# Substitutions at a minibinder interface

The target is a 6-phosphogluconate dehydrogenase NADP-binding domain-containing protein from Pseudomonadota.

Target sequence: MTTVAFIGLGNMGGPMAANLAKAGFTLRAFDLSQEALDVAKSNGCEVAFSAQEAATDADFVISMLPAGKHVRGLYVEGETPLFDVIKQSALVIDCSTIDADTARSVAAAGAEKGIGFVDAPVSGG

Starting binder sequence: MLRIKYDEDGFSLVDEDDDEVITRFYKDENGKYMFKSKNTTVEIPLEDARSVFLALFEAVENQ

Computed backbone of the complex, before any changes:
Amino acid sequence: MTTVAFIGLGNMGGPMAANLAKAGFTLRAFDLSQEALDVAKSNGCEVAFSAQEAATDADFVISMLPAGKHVRGLYVEGETPLFDVIKQSALVIDCSTIDADTARSVAAAGAEKGIGFVDAPVSGG
Amino acid sequence: MLRIKYDEDGFSLVDEDDDEVITRFYKDENGKYMFKSKNTTVEIPLEDARSVFLALFEAVENQ
């Protein structure tokens, strides 16, 4: 069973996580908003108490965050950077809209740990 | 409007307003699964990745 961690359940991330749960993946969702977590749970996601809990042992880690600083903070910075807990066989997919330098920097940090990172912006125009 | 477009090698998320390919998942000439976006081209070693990207693109297509 493929496990997907989804971090960031805002206006776009919430529906994206719900669609993945509907597609049959085990979805572990995290957001700082309890309302967002309640919605995700009602849509079939398993909710986590932290991004680290969601991402541990996941086959895919997907993020949908407001800006590049949140992406860097999640994966590279902070007390427990997510790249320290994500298994090497996992793929990280960041759907946030961030600049090229930030995307390259985060990808390089992941690569140093043997973790694949792809920038998958999903807004047009 | 964003749409999923398919070809023999894979599928892409495309902005129909200007036909811009935003991201693409495909199998290259050597049989390797690849992901391409504006800033990244990377080999995807997981066979389940295709279904994950498709579900992700489908969620976005309806936005």

All structures and binding outcomes here were predicted by computation, not measured.

## The helix and its flanks

The first candidate substituted T to E at position 41 and Q to I at position 63. With both in place, predicted binding rose. Position 41, in strand 5, had no stable target contact in either form. The terminal Q63 had grazed target N11, M12 and P15, whereas I63 packed against P15 and M16, plausibly a better match for that nonpolar patch. This candidate became the parent sequence.

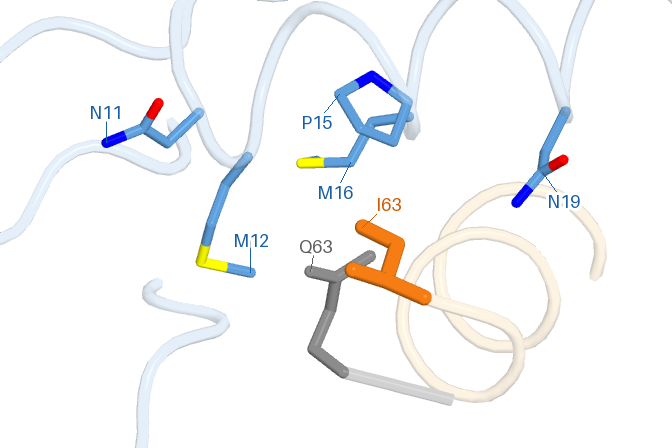
Q to I at position 63, with the old side chain gray, the new one orange, and target residues including M12, P15 and M16 blue. Dashes in these pictures mark polar contacts in a single prediction; a bond that most other predictions lack is treated as absent in the text.

With D to Y at position 15 and L to V at position 56, binding was expected to decrease relative to the parent sequence. Position 15, in strand 2, stayed peripheral. Helix residue L56 had rested against target C95, but the shorter valine only brushed target M16, I62 and C95, perhaps leaving a hydrophobic space underfilled.

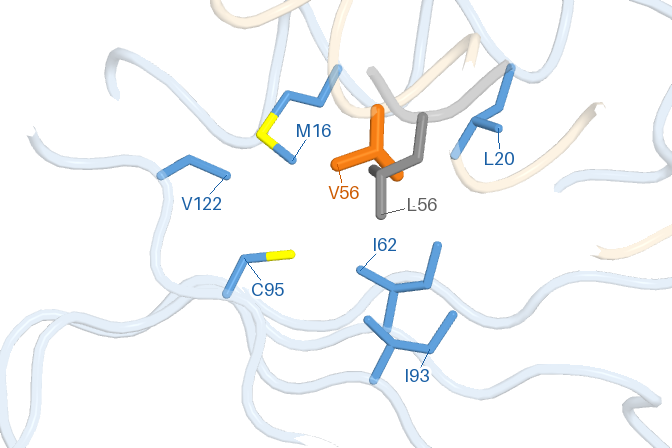
L to V at position 56, near target M16, I62 and C95.

For L to P at position 2 and A to L at position 49, the binding outlook was strongly negative. In the parent, strand residue L2 met target S123 and helix residue A49 met target F60. The candidate could not be placed reliably, so a proline-disrupted strand and crowding by leucine both remained conjectures.

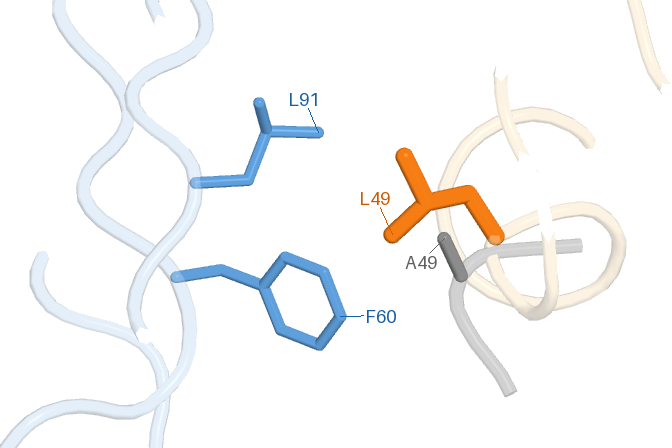
A to L at position 49, beside target F60 and L91.

Predicted binding was reduced after L to M at position 56 and V to Y at position 60. M56 exchanged target C95 for L20, I62 and I93. Y60 kept target M16 and V122, adding C95 and a hydrogen bond to the A120 backbone. However, binder L13, T23 and A55 lost contacts, suggesting that the extra reach along the helix shifted the fit elsewhere.

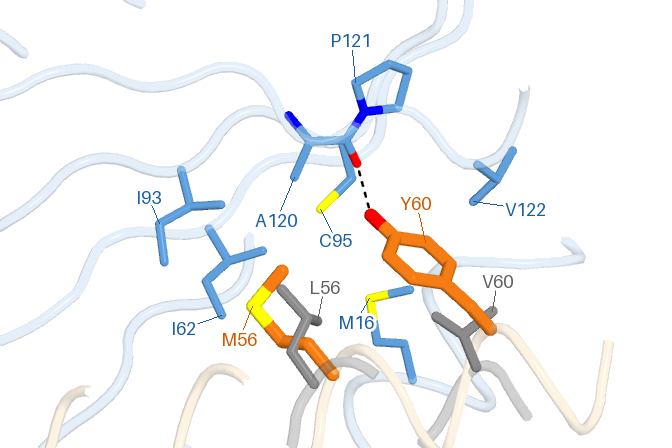
L to M at position 56 and V to Y at position 60, among target M16, I62, I93 and A120.

Substituting A to W at position 49 and A to L at position 59 sharply lowered predicted affinity. Both alanines had faced the target, A49 against its F60 and A59 against its M16 and N19. No dependable complex emerged, possibly because large side chains kept the helix from approaching closely.

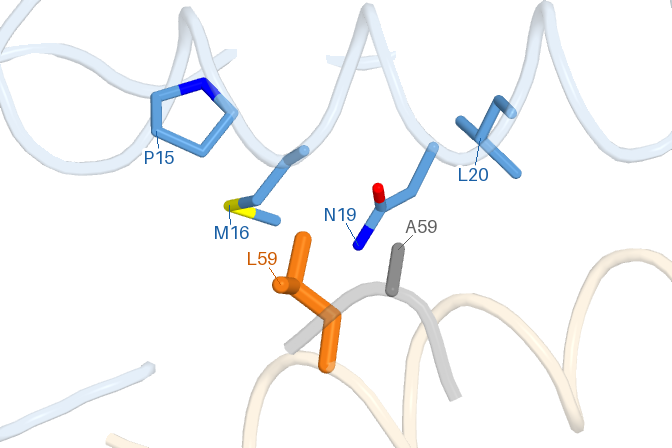
A to L at position 59, near target M16, N19 and L20.

With D to I at position 48 and A to Q at position 59 in place, predicted binding fell steeply. Loop residue D48 had only skimmed target F60, while A59 also made a backbone hydrogen bond to target N19. The new arrangement was too uncertain to read, but this second enlargement at position 59 hinted at limited room.

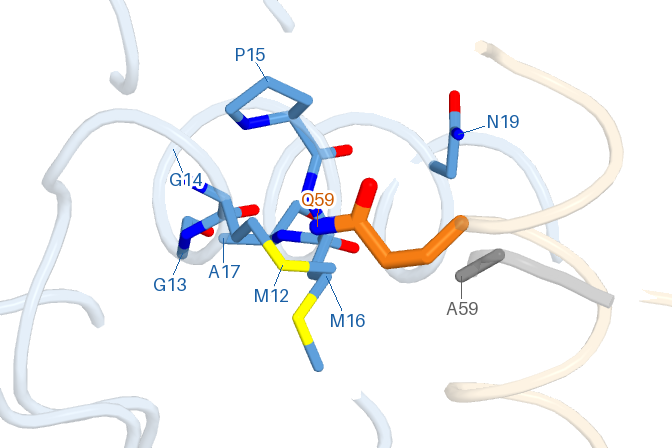
A to Q at position 59, overlaid on the parent's pose near target P15, M16 and N19.

## The strands and the helix face

The candidate with L to I at position 13 and T to R at position 40 was expected to bind less well than the parent sequence. In strand 2, I13 lost leucine's packing against target V122. In strand 5, R40 replaced a glancing contact with target D119 by a hydrogen bond to the target F117 backbone. Binder T23 and S37 also lost contacts, which may have outweighed the gains.

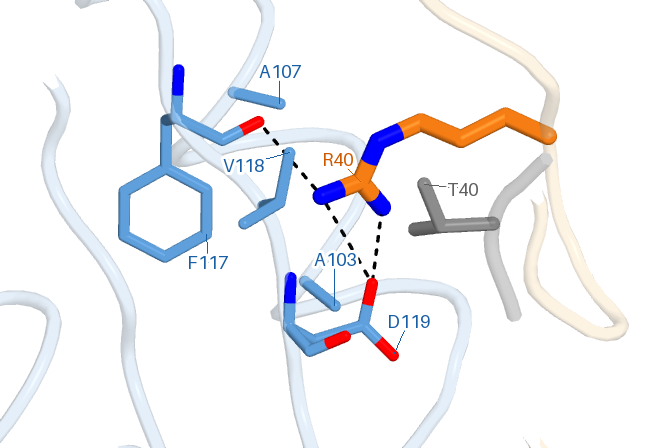
T to R at position 40, near target F117 and D119.

The binding forecast for L to F at position 56 and V to R at position 60 was strongly negative. L56 had contacted target C95, and V60 target M16 and V122. No trustworthy placement was found, though a rigid ring and a charge could each be hard to bury in that hydrophobic surface.

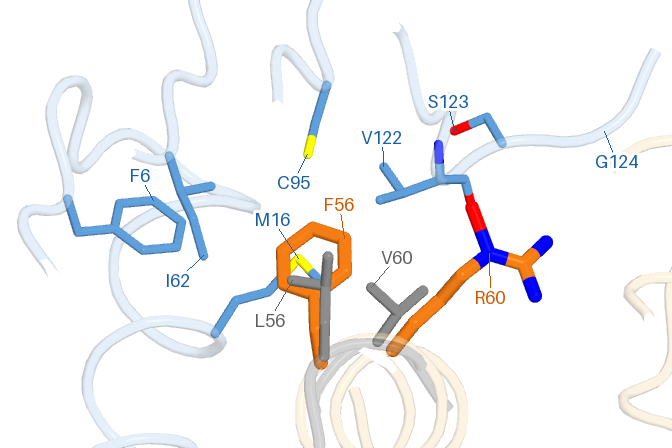
L to F at position 56 and V to R at position 60, near target M16, C95 and V122.

After S to E at position 51 and A to G at position 55, predicted binding was essentially unchanged. Helix position 51 grazed target F25 either way. Glycine gave up alanine's packing against that ring with no evident net cost, and the parent sequence was kept.

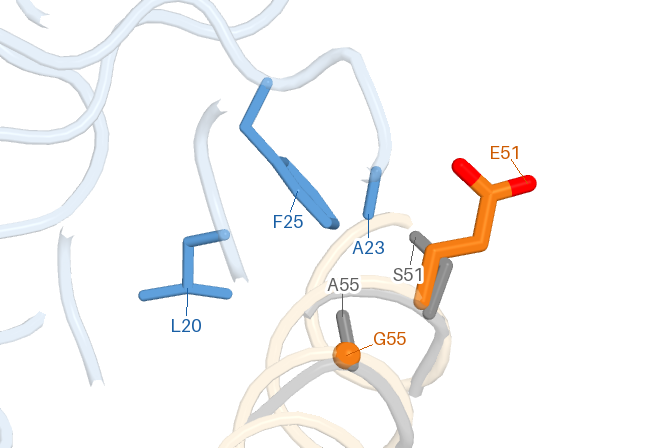
S to E at position 51 and A to G at position 55, near target L20, A23 and F25.

Substituting I to V at position 22 and N to F at position 39 left predicted affinity about level. In strand 3, V22 firmed up a light contact with target P121. Loop residue F39 lay against target D99, A100 and D119 but lost asparagine's hydrogen bond to D119. Added packing may have balanced the lost polar contact, and neither substitution was retained.

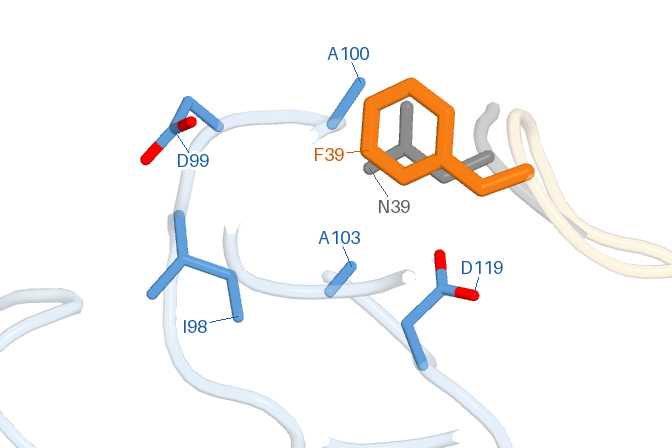
N to F at position 39, beside target D99, A100 and D119.

With F to L at position 53 and V to I at position 60 in place, predicted binding rose. L53 kept target I93 but released L91 and V118, while binder F35 picked up target L91. I60 met target M16 and V122, as valine had. Modest hydrophobic repacking of the helix face may have helped, though neither substitution was tested alone. This became the parent sequence.

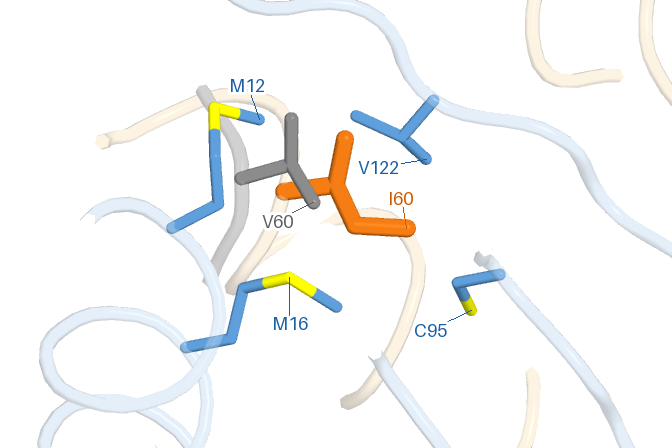
V to I at position 60, near target M16 and V122.

With I to Q at position 22 and L to K at position 53, binding was expected to drop far below that of the new parent. I22 had covered target A120 and P121, and L53 target I93. The complex could not be modelled with confidence; burying polar or charged groups against these nonpolar residues was probably costly.

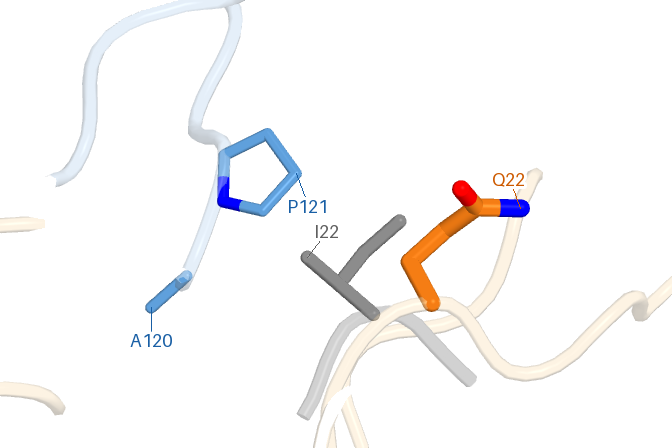
I to Q at position 22, beside target A120 and P121.

## From strand 4 to the start of the helix

For S to K at position 37 and A to M at position 49, the binding outlook was very poor. In strand 4, S37 had hydrogen-bonded to target D119, and A49 had sat against target F60. Although lysine can pair with aspartate, no reliable binding mode appeared, and either long side chain might have lacked room.

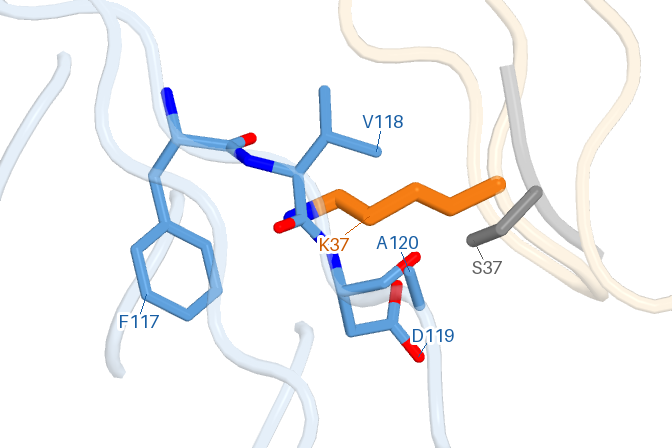
S to K at position 37, overlaid on the parent's pose near target V118, D119 and A120.

Predicted binding was reduced after D to P at position 19 and A to V at position 49. Position 19 made no lasting target contact, and V49 still met target F60. Binder I22 lost target A120 and P121, so proline may have disturbed strand 3, or valine may have nudged the binder aside.

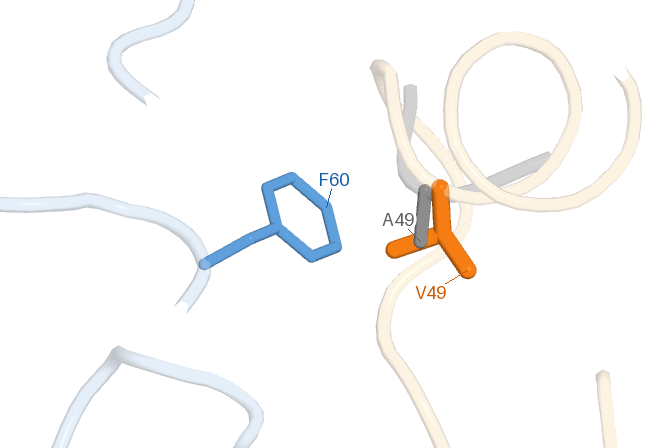
A to V at position 49, beside target F60.

Substituting I to V at position 44 and A to L at position 49 greatly lowered predicted affinity. L49 reached target L91 as well as F60, but loop position 44 now scarcely touched target L91, and binder L53 lost target I93. The leucine may have propped the surfaces apart.

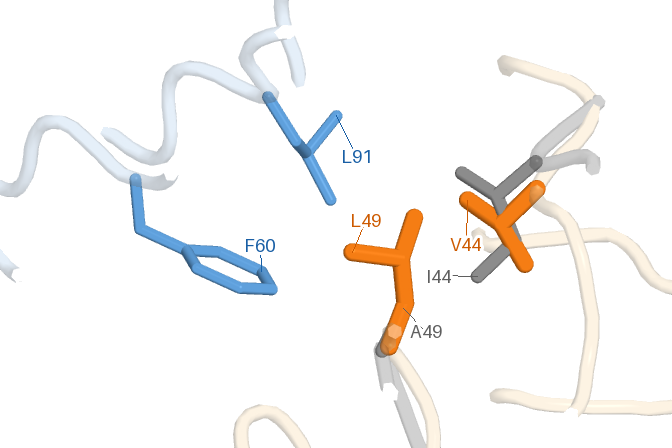
I to V at position 44 and A to L at position 49, near target F60 and L91.

With T to N at position 40 and I to V at position 44 in place, predicted binding rose greatly, and both were kept. N40 stayed against target A107 and traded hydrogen bonds with target D119 for one to the F117 backbone, while binder N39 gained packing against target R104. Arginine at position 40 had also bonded to that backbone, so this bond alone did not explain the gain. V44 held its packing against target L91, pointing to L49 as the previous candidate's likelier liability.

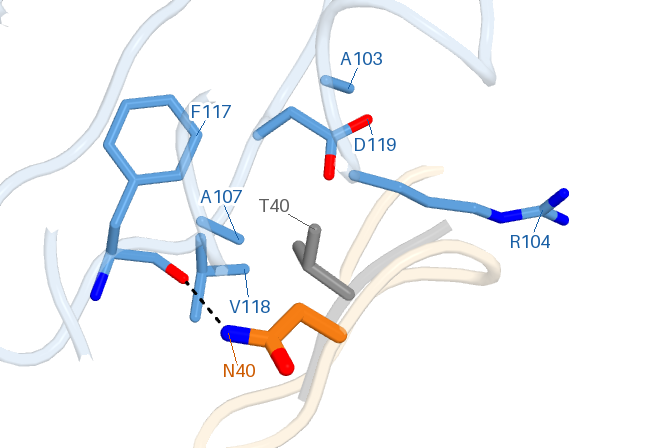
T to N at position 40, near target R104, A107, F117 and D119.

## The whole interface

That candidate was the best overall, predicted to bind far better than the starting binder. It carried the new residues N40, E41, V44, L53, I60 and I63.

Final binder sequence: MLRIKYDEDGFSLVDEDDDEVITRFYKDENGKYMFKSKNNEVEVPLEDARSVLLALFEAIENI

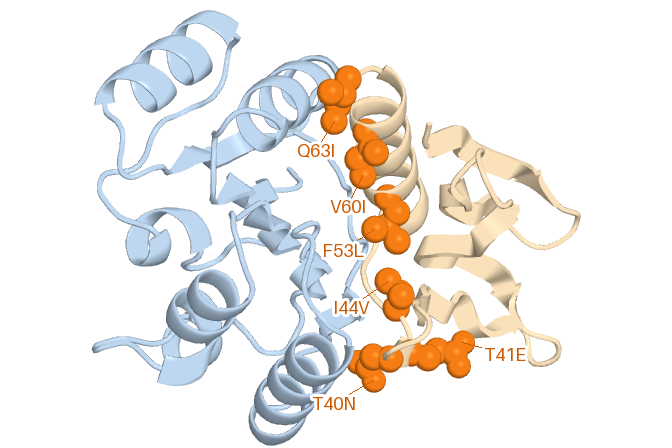
The final complex, with the target pale blue, the binder pale orange, and side chains that differ from the start as orange spheres.

The predictions favored medium-sized aliphatic side chains on the binder's helix and tail: L53 and L56 around target I93, I60 against target M16 and V122, and I63 against target M12 and M16. Beside them, binder I22, F35 and V44 extended the hydrophobic contact. Alanine was preferred at positions 49 and 59, facing target F60 and N19. Compact polar residues suited the region around target R104, F117 and D119, where binder S37, N39 and N40 supplied hydrogen bonds.

The predictions disfavored candidates with larger residues at 49 or 59, replacements for L56, tyrosine or arginine at 60, polar residues at 22 and 53, or proline in a strand. Because substitutions came in pairs, each single-position preference remained an inference.